# Nanobody variants against an anti-sigma factor antagonist

The target is an anti-sigma factor antagonist from Pseudonocardiaceae, possibly a single domain of the full protein. The site is a mostly helical surface with adjoining loop residues, and the binder is a 118-residue nanobody.

Target sequence: MTDGNEPPTTRISDSPGSSTVHVELVSNDEGRITLCGEIDHGVAPQLDDALDQLLAEGADRLVVDFQRLSFFDSACISALVRAHARVTERGGTVKLVNVDQYAHRVLQISGLLPLFDIEPET

Starting nanobody: QVQLVESGGGLVQPGGSLRLSCAASGFTVSDSLMIWVRQAPGKGPEWIAYIFGDYTVFRDDSTKGRFTISRDNAKNTLYLQMTSLKPEDTALYYCARRDAGYIGLLYRGPGTQVTVSS

Backbone model:
């Protein structure tokens, strides 16, 4: 997480589908990763980086927030599996929140529903 | 064309051991997320363990201490070695695979029965 950092401002690449992963330590041991926009192979490594940061800060309960997610593919799915593996090996937990009907179906088809504690969109 | 065929189940006494095999065709097991799942009578399916790249993950510590998941790339086969079997392990065991393609479709086999009983 940044200590006063602004999001990078690039002079040419802002307009088409800028997508990112936000990270926040919300309590002593709970971290939140918010998926924004389209999470494909170009963006999915940011999820790995966000998890690195949370684990280094002592988080062992991970919440992945789908509220601002518009699209994800097999690269994002693989990153979610890696996150599950890394957190579970430490005895932690991974919860997916704000999962809408589309994302739920993709997770179901991909065989991921049983791996995660999933909280649907309200 | 994707096929998964489990074998190695059977009747075993408490404390015994079994090695389940999942022979795969139509894809390469080492390139896939491979999962062992069991379903006991009257209950929903329960994932036990998965292997993905170099990661091996068990759902909980009780099976981690007694079960081992592995694969043999030359035979394109996934294994579940089970030891210290308990009556609670009685279930239909099947393997499942998530395709690494664009959507990541899940495929499963028909399963092999494990019955742990005196």
């Amino acid at each position: 997480m940044t200590d006063g950092n602004e999001p990078p401002t690039t002079r040419i690449s802002d307009s088409p589908g800028s997508s990112t992963v936000h990270v926040e330590l919300v309590s002593n041991d709970e971290g939140r990763i918010t998926l924004c926009g389209e999470i494909d192979h170009g963006v999915a490594p940011q999820l790995d980086d966000a998890l690195d940061q949370l684990l280094a800060e002592g988080a062992d309960r991970l919440v992945v927030d789908f509220q601002r997610l518009s699209f994800f593919d097999s690269a994002c799915i693989s990153a979610l599996v890696r996150a599950h593996a890394r957190v579970t090996e430490r005895g932690g937990t991974v919860k997916l929140v704000n999962v809408d009907q589309y994302a739920h179906r993709v997770l179901q088809i991909s065989g991921l529903l049983p791996l995660f504690d999933i909280e649907p969109e309200t | 064309q994707v096929q998964l065929v489990e074998s190695g189940g059977g009747l075993v006494q408490p404390g015994g051991s079994l090695r389940l095999s999942c022979a795969a065709s139509g894809f390469t097991v080492s390139d896939s997320l491979m999962i062992w799942v069991r379903q006991a009578p009257g209950k929903g399916p329960e994932w036990i363990a998965y292997i993905f790249g170099d990661y091996t993950v068990f759902r909980d510590d009780s099976t981690k201490g007694r079960f081992t998941i592995s694969r043999d790339n030359a035979k394109n086969t996934l294994y579940l070695q089970m030891t210290s079997l308990k009556p609670e392990d009685t279930a239909l065991y099947y393997c499942a695979r998530r395709d690494a393609g664009y959507i990541g479709l899940l495929y499963r086999g028909p399963g092999t029965q494990v019955t742990v009983s005196s």

All structures and changes in binding described here are computed predictions, with nothing measured. Numbering runs sequentially along each chain and follows no antibody scheme.

In the starting model, the nanobody's CDR2, helped by Leu33 of CDR1 and framework Trp47, covers the target helix around Val81, His84 and Ala85, along with nearby Pro114 and Leu115. CDR3 meets target Ile77 and the stretch from Ile109 to Gly111. Each candidate is built on the current lead, initially this design, and compared with it.

## 1. Positions 50 and 105

With asparagine in place of Tyr50 in CDR2 and isoleucine in place of Leu105 in CDR3, the candidate scores below the current lead. Tyr50 lies against target Val81, His84 and Leu115, hydrogen-bonding to His84 and the backbone of Val81 and Ala85, while Leu105 touches target Ile109. The variant cannot be placed reliably. Losing the tyrosine is a plausible cause, but the two effects are not separated here.

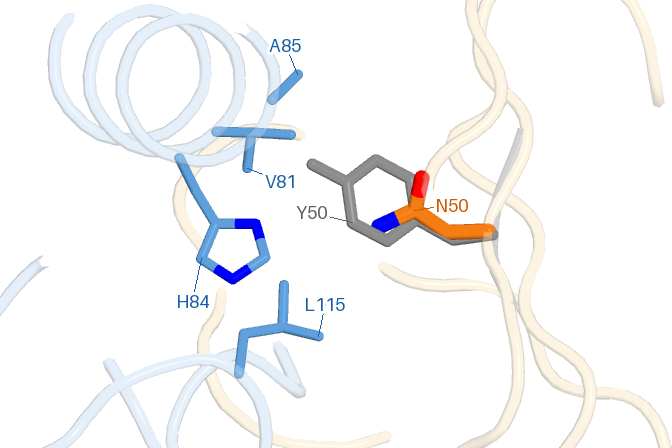
Asparagine in place of Tyr50, overlaid on the lead's pose near target Val81, His84, Ala85 and Leu115, with the old side chain gray, the new one orange and target residues blue. Only one of the repeated predictions is pictured each time, with dashes for its possible hydrogen bonds; the text goes by what most predictions agree on, which may be fewer bonds.

## 2. Position 53

Glutamate in place of Gly53 in CDR2 ranks lower. The glycine has no consistent contact with the target and the variant's binding geometry is uncertain, so contacts do not explain the result.

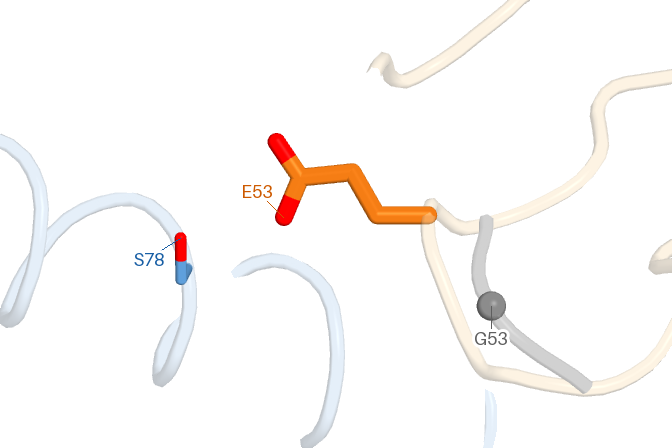
Glutamate in place of Gly53, overlaid on the lead's pose near target Ser78.

## 3. Position 50

Valine in place of Tyr50 is expected to reduce affinity. No dependable model of the complex emerges, but valine is short and lacks both ring and hydroxyl. It probably cannot reproduce the tyrosine's packing and hydrogen bonds around target His84, and Tyr50 stays.

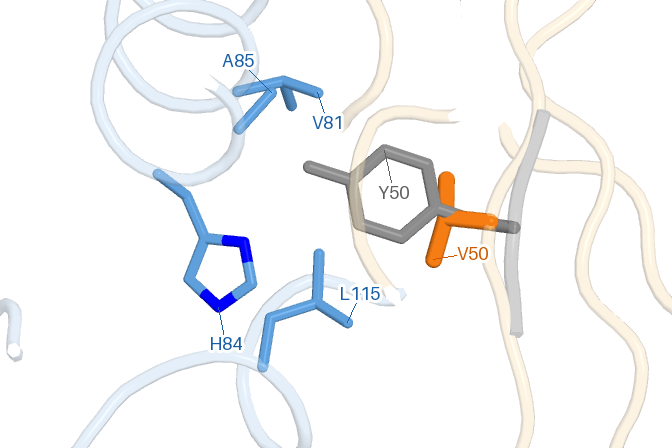
Valine in place of Tyr50, superimposed on the lead's pose with target Val81, His84, Ala85 and Leu115.

## 4. Position 55

A candidate with glutamate in place of Tyr55 in CDR2 comes out behind in the prediction. The tyrosine rests on target Ala85 and Arg86, whereas the variant's placement is unresolved. A nearby arginine might seem to invite an acid, but the substitution removes a broad packing surface and may bring negative charge close to target Glu89.

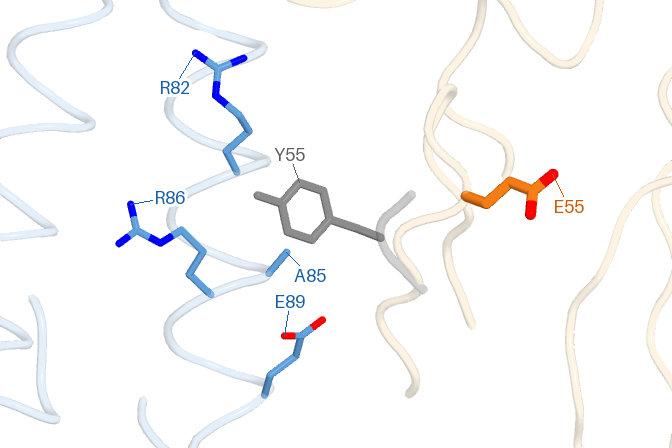
Glutamate in place of Tyr55, overlaid on the lead's pose beside target Arg82, Ala85, Arg86 and Glu89.

## 5. Position 105

Lysine in place of Leu105 scores above the current lead. Like leucine, it lies against target Ile109, as its long hydrocarbon stem allows. Elsewhere in CDR3, Tyr102 gains a backbone-to-backbone hydrogen bond with target Ser74, and Ile103 gains contact with target Ile109. The benefit may therefore come from how the whole loop settles. Lys105 is carried forward.

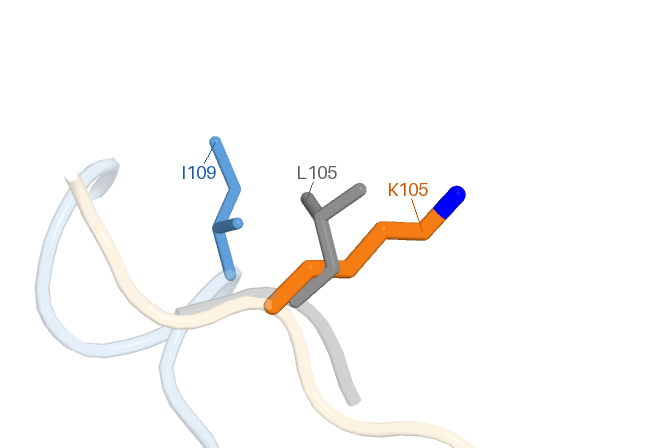
Lysine in place of Leu105, beside target Ile109.

## 6. Positions 56 and 102

Together, lysine in place of Thr56 in CDR2 and methionine in place of Tyr102 in CDR3 are expected to enhance affinity. Neither residue at position 56 holds a steady contact. Met102 keeps the backbone bond to target Ser74 but, in this model, lacks the tyrosine's packing against target Phe71 and Asp73. These contacts leave the gain unexplained, and neither substitution can be credited alone. Both join the current lead.

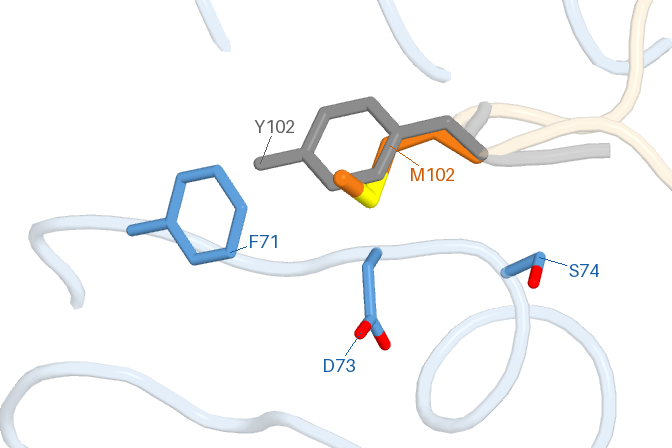
Methionine in place of the nanobody's Tyr102, with target Phe71, Asp73 and Ser74.

## 7. Position 53

Glutamate in place of Gly53, now on the updated lead, ranks higher. Where glycine has no lasting contact, glutamate lies along target Arg82 and forms a salt bridge with it. The backbones of nanobody Ile103 and Gly104 also gain hydrogen bonds to target Ser110. Charge pairing plausibly helps, but the same substitution falls behind in candidate 2, so its value appears to depend on the intervening changes. Glu53 is kept.

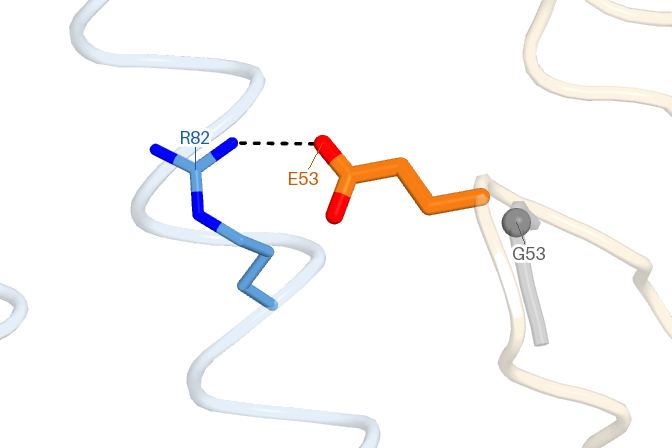
Glutamate in place of Gly53, beside target Arg82.

## 8. Position 53

With proline in place of Glu53, the candidate scores far below the current lead. Its pose is uncertain, but proline cannot form the salt bridge to target Arg82. Its ring also restricts the backbone and may distort CDR2.

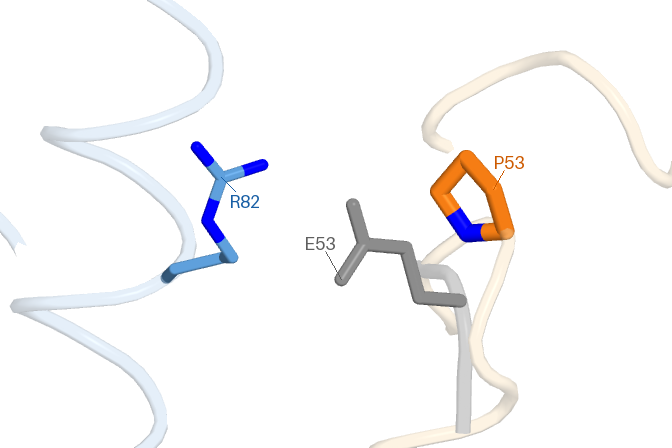
Proline in place of Glu53, superimposed on the lead's pose near target Arg82.

## 9. Positions 101 and 102

Threonine in place of Gly101 and leucine in place of Met102, both in CDR3, leave the ranking about level. Position 101 only grazes target Ser74 either way. In the current lead's model, Met102 contacts target Phe71 and Asp73 and bonds to the Ser74 backbone. Leucine retains only the Asp73 contact, and nanobody Ile103 loses touch with target Val106. These losses carry no evident net cost, but the lead is unchanged.

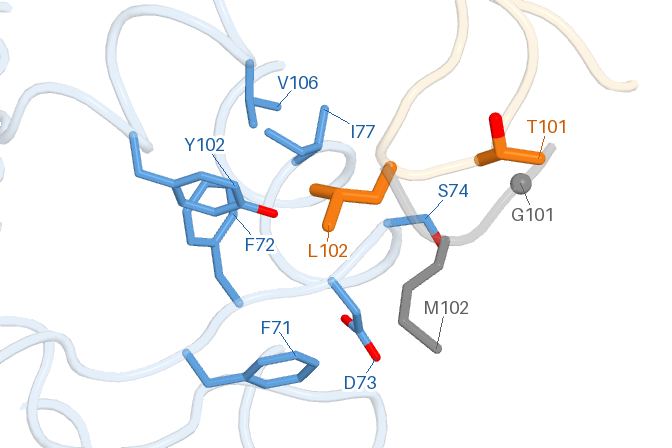
Threonine in place of Gly101 and leucine in place of Met102, with target residues including Phe71, Asp73, Ser74 and Val106.

## 10. Position 55

Tryptophan in place of Tyr55 ranks lower. The larger ring keeps contact with target Ala85 and Arg86 and reaches Glu89, while the nanobody's Gly101 backbone gains a hydrogen bond to target Ser74. The added contacts do not account for the decline. Tyrosine may simply fit this helix face better.

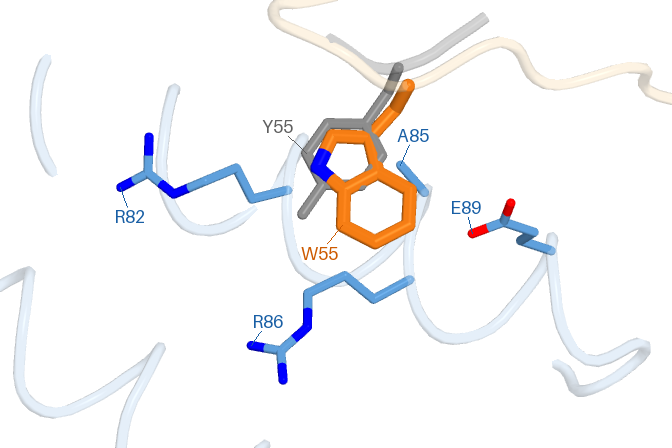
Tryptophan in place of Tyr55, with target Arg82, Ala85, Arg86 and Glu89.

## 11. Position 52

The prediction puts tyrosine in place of Phe52, in CDR2, behind the current lead. Phenylalanine sits against target Ser78, Val81 and Arg82. Tyrosine keeps the latter two but trades packing on Ser78 for a hydrogen bond. Nanobody Tyr55 also reaches target Glu89, and the Gly101 backbone bonds to target Ser74. One reading is that the new bond does not repay the cost of stripping water from the hydroxyl.

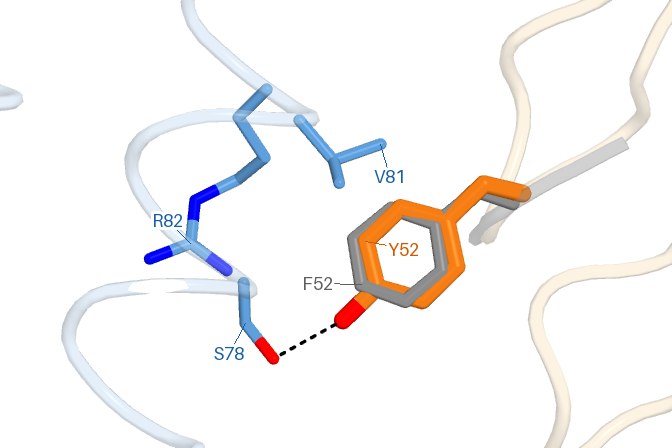
Tyrosine in place of Phe52, with target Ser78, Val81 and Arg82.

## 12. Position 103

Glutamine in place of Ile103 in CDR3 scores about the same and is not adopted. Isoleucine touches target Val106 and bonds through its backbone to Ser110, while glutamine merely brushes target Ile109. Nanobody Lys105 loses its Ile109 contact, but Gly104 gains a backbone-to-backbone bond with target Ser110, which may compensate.

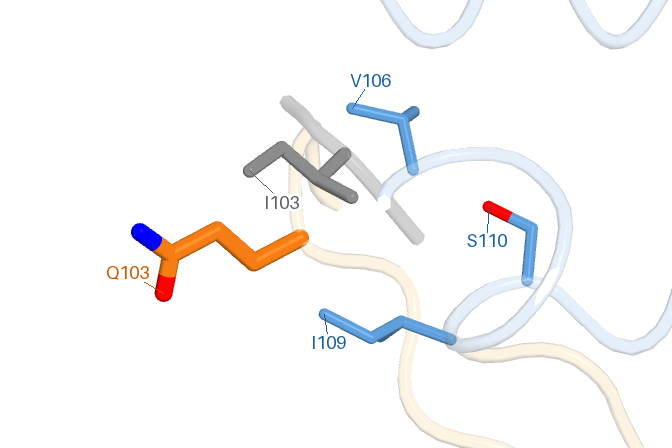
Glutamine in place of Ile103, with target Val106, Ile109 and Ser110.

## 13. Positions 56 and 106

Combining valine in place of Lys56 with serine in place of Leu106 in CDR3 is expected to reduce affinity. Val56 adds only a faint touch on target Glu89. Leu106 rests on target Gly111 and shares a backbone bond with Ile109, whereas serine just skims that stretch. Nanobody Ile103 and Gly104 lose their bonds to target Ser110, and Arg98 leaves target Ile77 for Gly111. A loosened CDR3 is a reasonable inference, though neither substitution is tested alone.

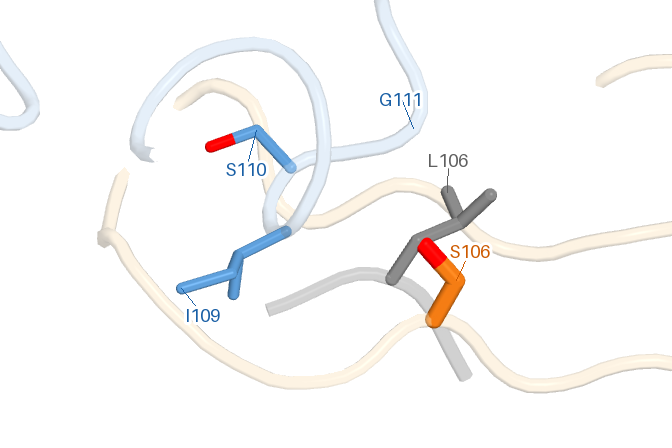
Serine in place of Leu106, with target Ile109, Ser110 and Gly111.

## 14. Position 52

Histidine in place of Phe52 scores below the current lead. It keeps contact with target Ser78 and Val81 and adds a hydrogen bond to the Ser78 backbone, but loses Arg82. Taken with the tyrosine result, this suggests that a nonpolar ring suits the position better than a hydrogen-bonding one.

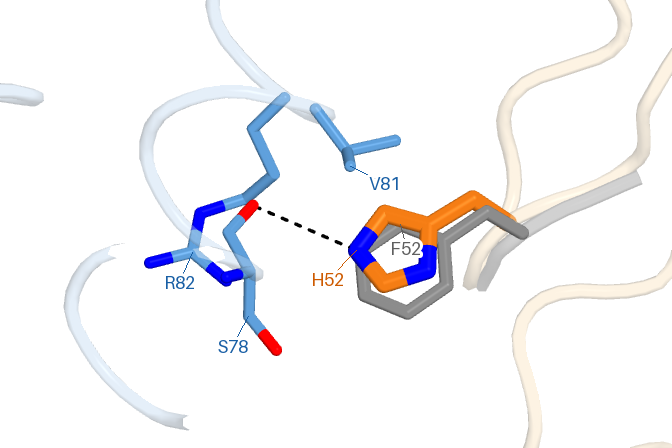
Histidine in place of Phe52, with target Ser78, Val81 and Arg82.

## 15. Position 55

Retested on the current lead, glutamate in place of Tyr55 comes out far behind in the prediction. Again there is no trustworthy pose. Loss of the ring over target Ala85 and Arg86 remains a likely cause in both backgrounds.

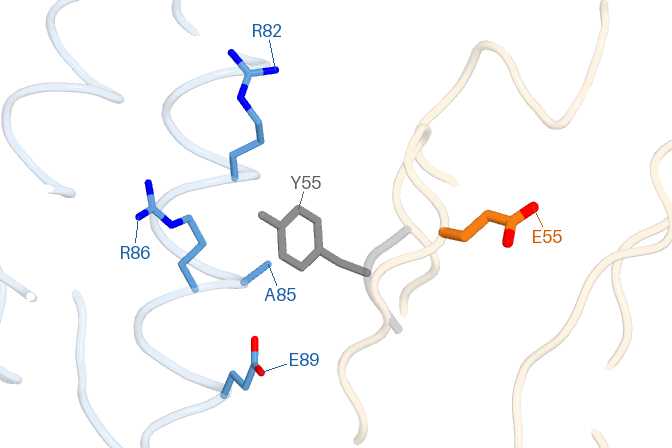
Glutamate in place of Tyr55, overlaid on the current lead's pose near target Arg82, Ala85, Arg86 and Glu89.

## 16. Positions 52 and 98

The candidate with methionine in place of Phe52 and lysine in place of Arg98 in CDR3 ranks far lower. In the lead, Phe52 covers target Ser78, Val81 and Arg82, while Arg98 contacts target Ile77 and Ser110 and hydrogen-bonds to Ser78. The variant cannot be positioned with confidence. Hydrophobicity and charge are preserved, so the flat shapes of the ring and guanidinium group may matter, but their shares are unknown.

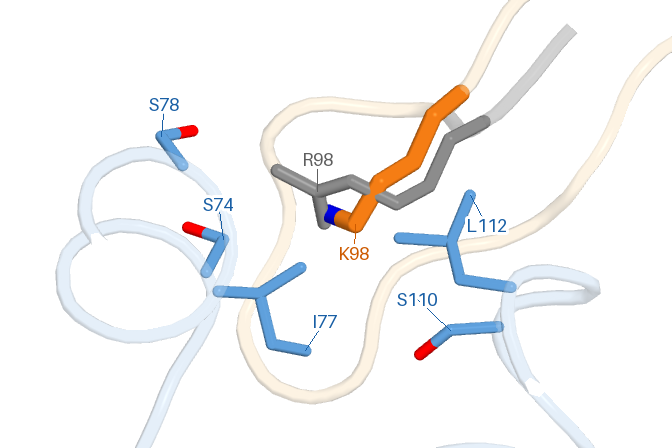
Lysine in place of Arg98, with target Ser74, Ile77, Ser78, Ser110 and Leu112.

## The resulting design

Candidate 7 is the best overall, differing from the start by Glu53, Lys56, Met102 and Lys105. It ranks far higher than the starting nanobody, and its interface is predicted with moderate confidence.

Final sequence: QVQLVESGGGLVQPGGSLRLSCAASGFTVSDSLMIWVRQAPGKGPEWIAYIFEDYKVFRDDSTKGRFTISRDNAKNTLYLQMTSLKPEDTALYYCARRDAGMIGKLYRGPGTQVTVSS

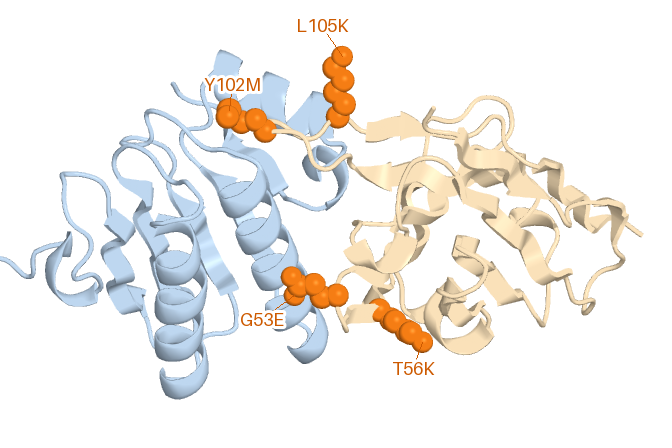
The whole final complex, with the target pale blue, the nanobody pale orange and side chains that differ from the start as orange spheres.

## What this target wants from a binder

The predictions favor an aromatic CDR2 over the target helix from Ser78 to Arg86: tyrosine at 50 for packing and hydrogen bonds, phenylalanine at 52 for nonpolar contact, and tyrosine at 55. Nanobody Leu33, Trp47 and Val57 extend this surface but are untested. Glutamate at 53, opposite target Arg82, is favored in the background carrying Lys56, Met102 and Lys105, though not in the starting one.

In CDR3, the models favor lysine at 105 and a backbone able to hydrogen-bond with target Ile109 and Ser110. Nanobody Arg98 and Leu106 appear worth keeping, on evidence from paired substitutions only, while positions 101 to 103 tolerate some variation.

The predictions argue against small side chains at 50, more polar rings at 52, proline at 53, and glutamate or tryptophan at 55, even where a substitution adds a contact or hydrogen bond.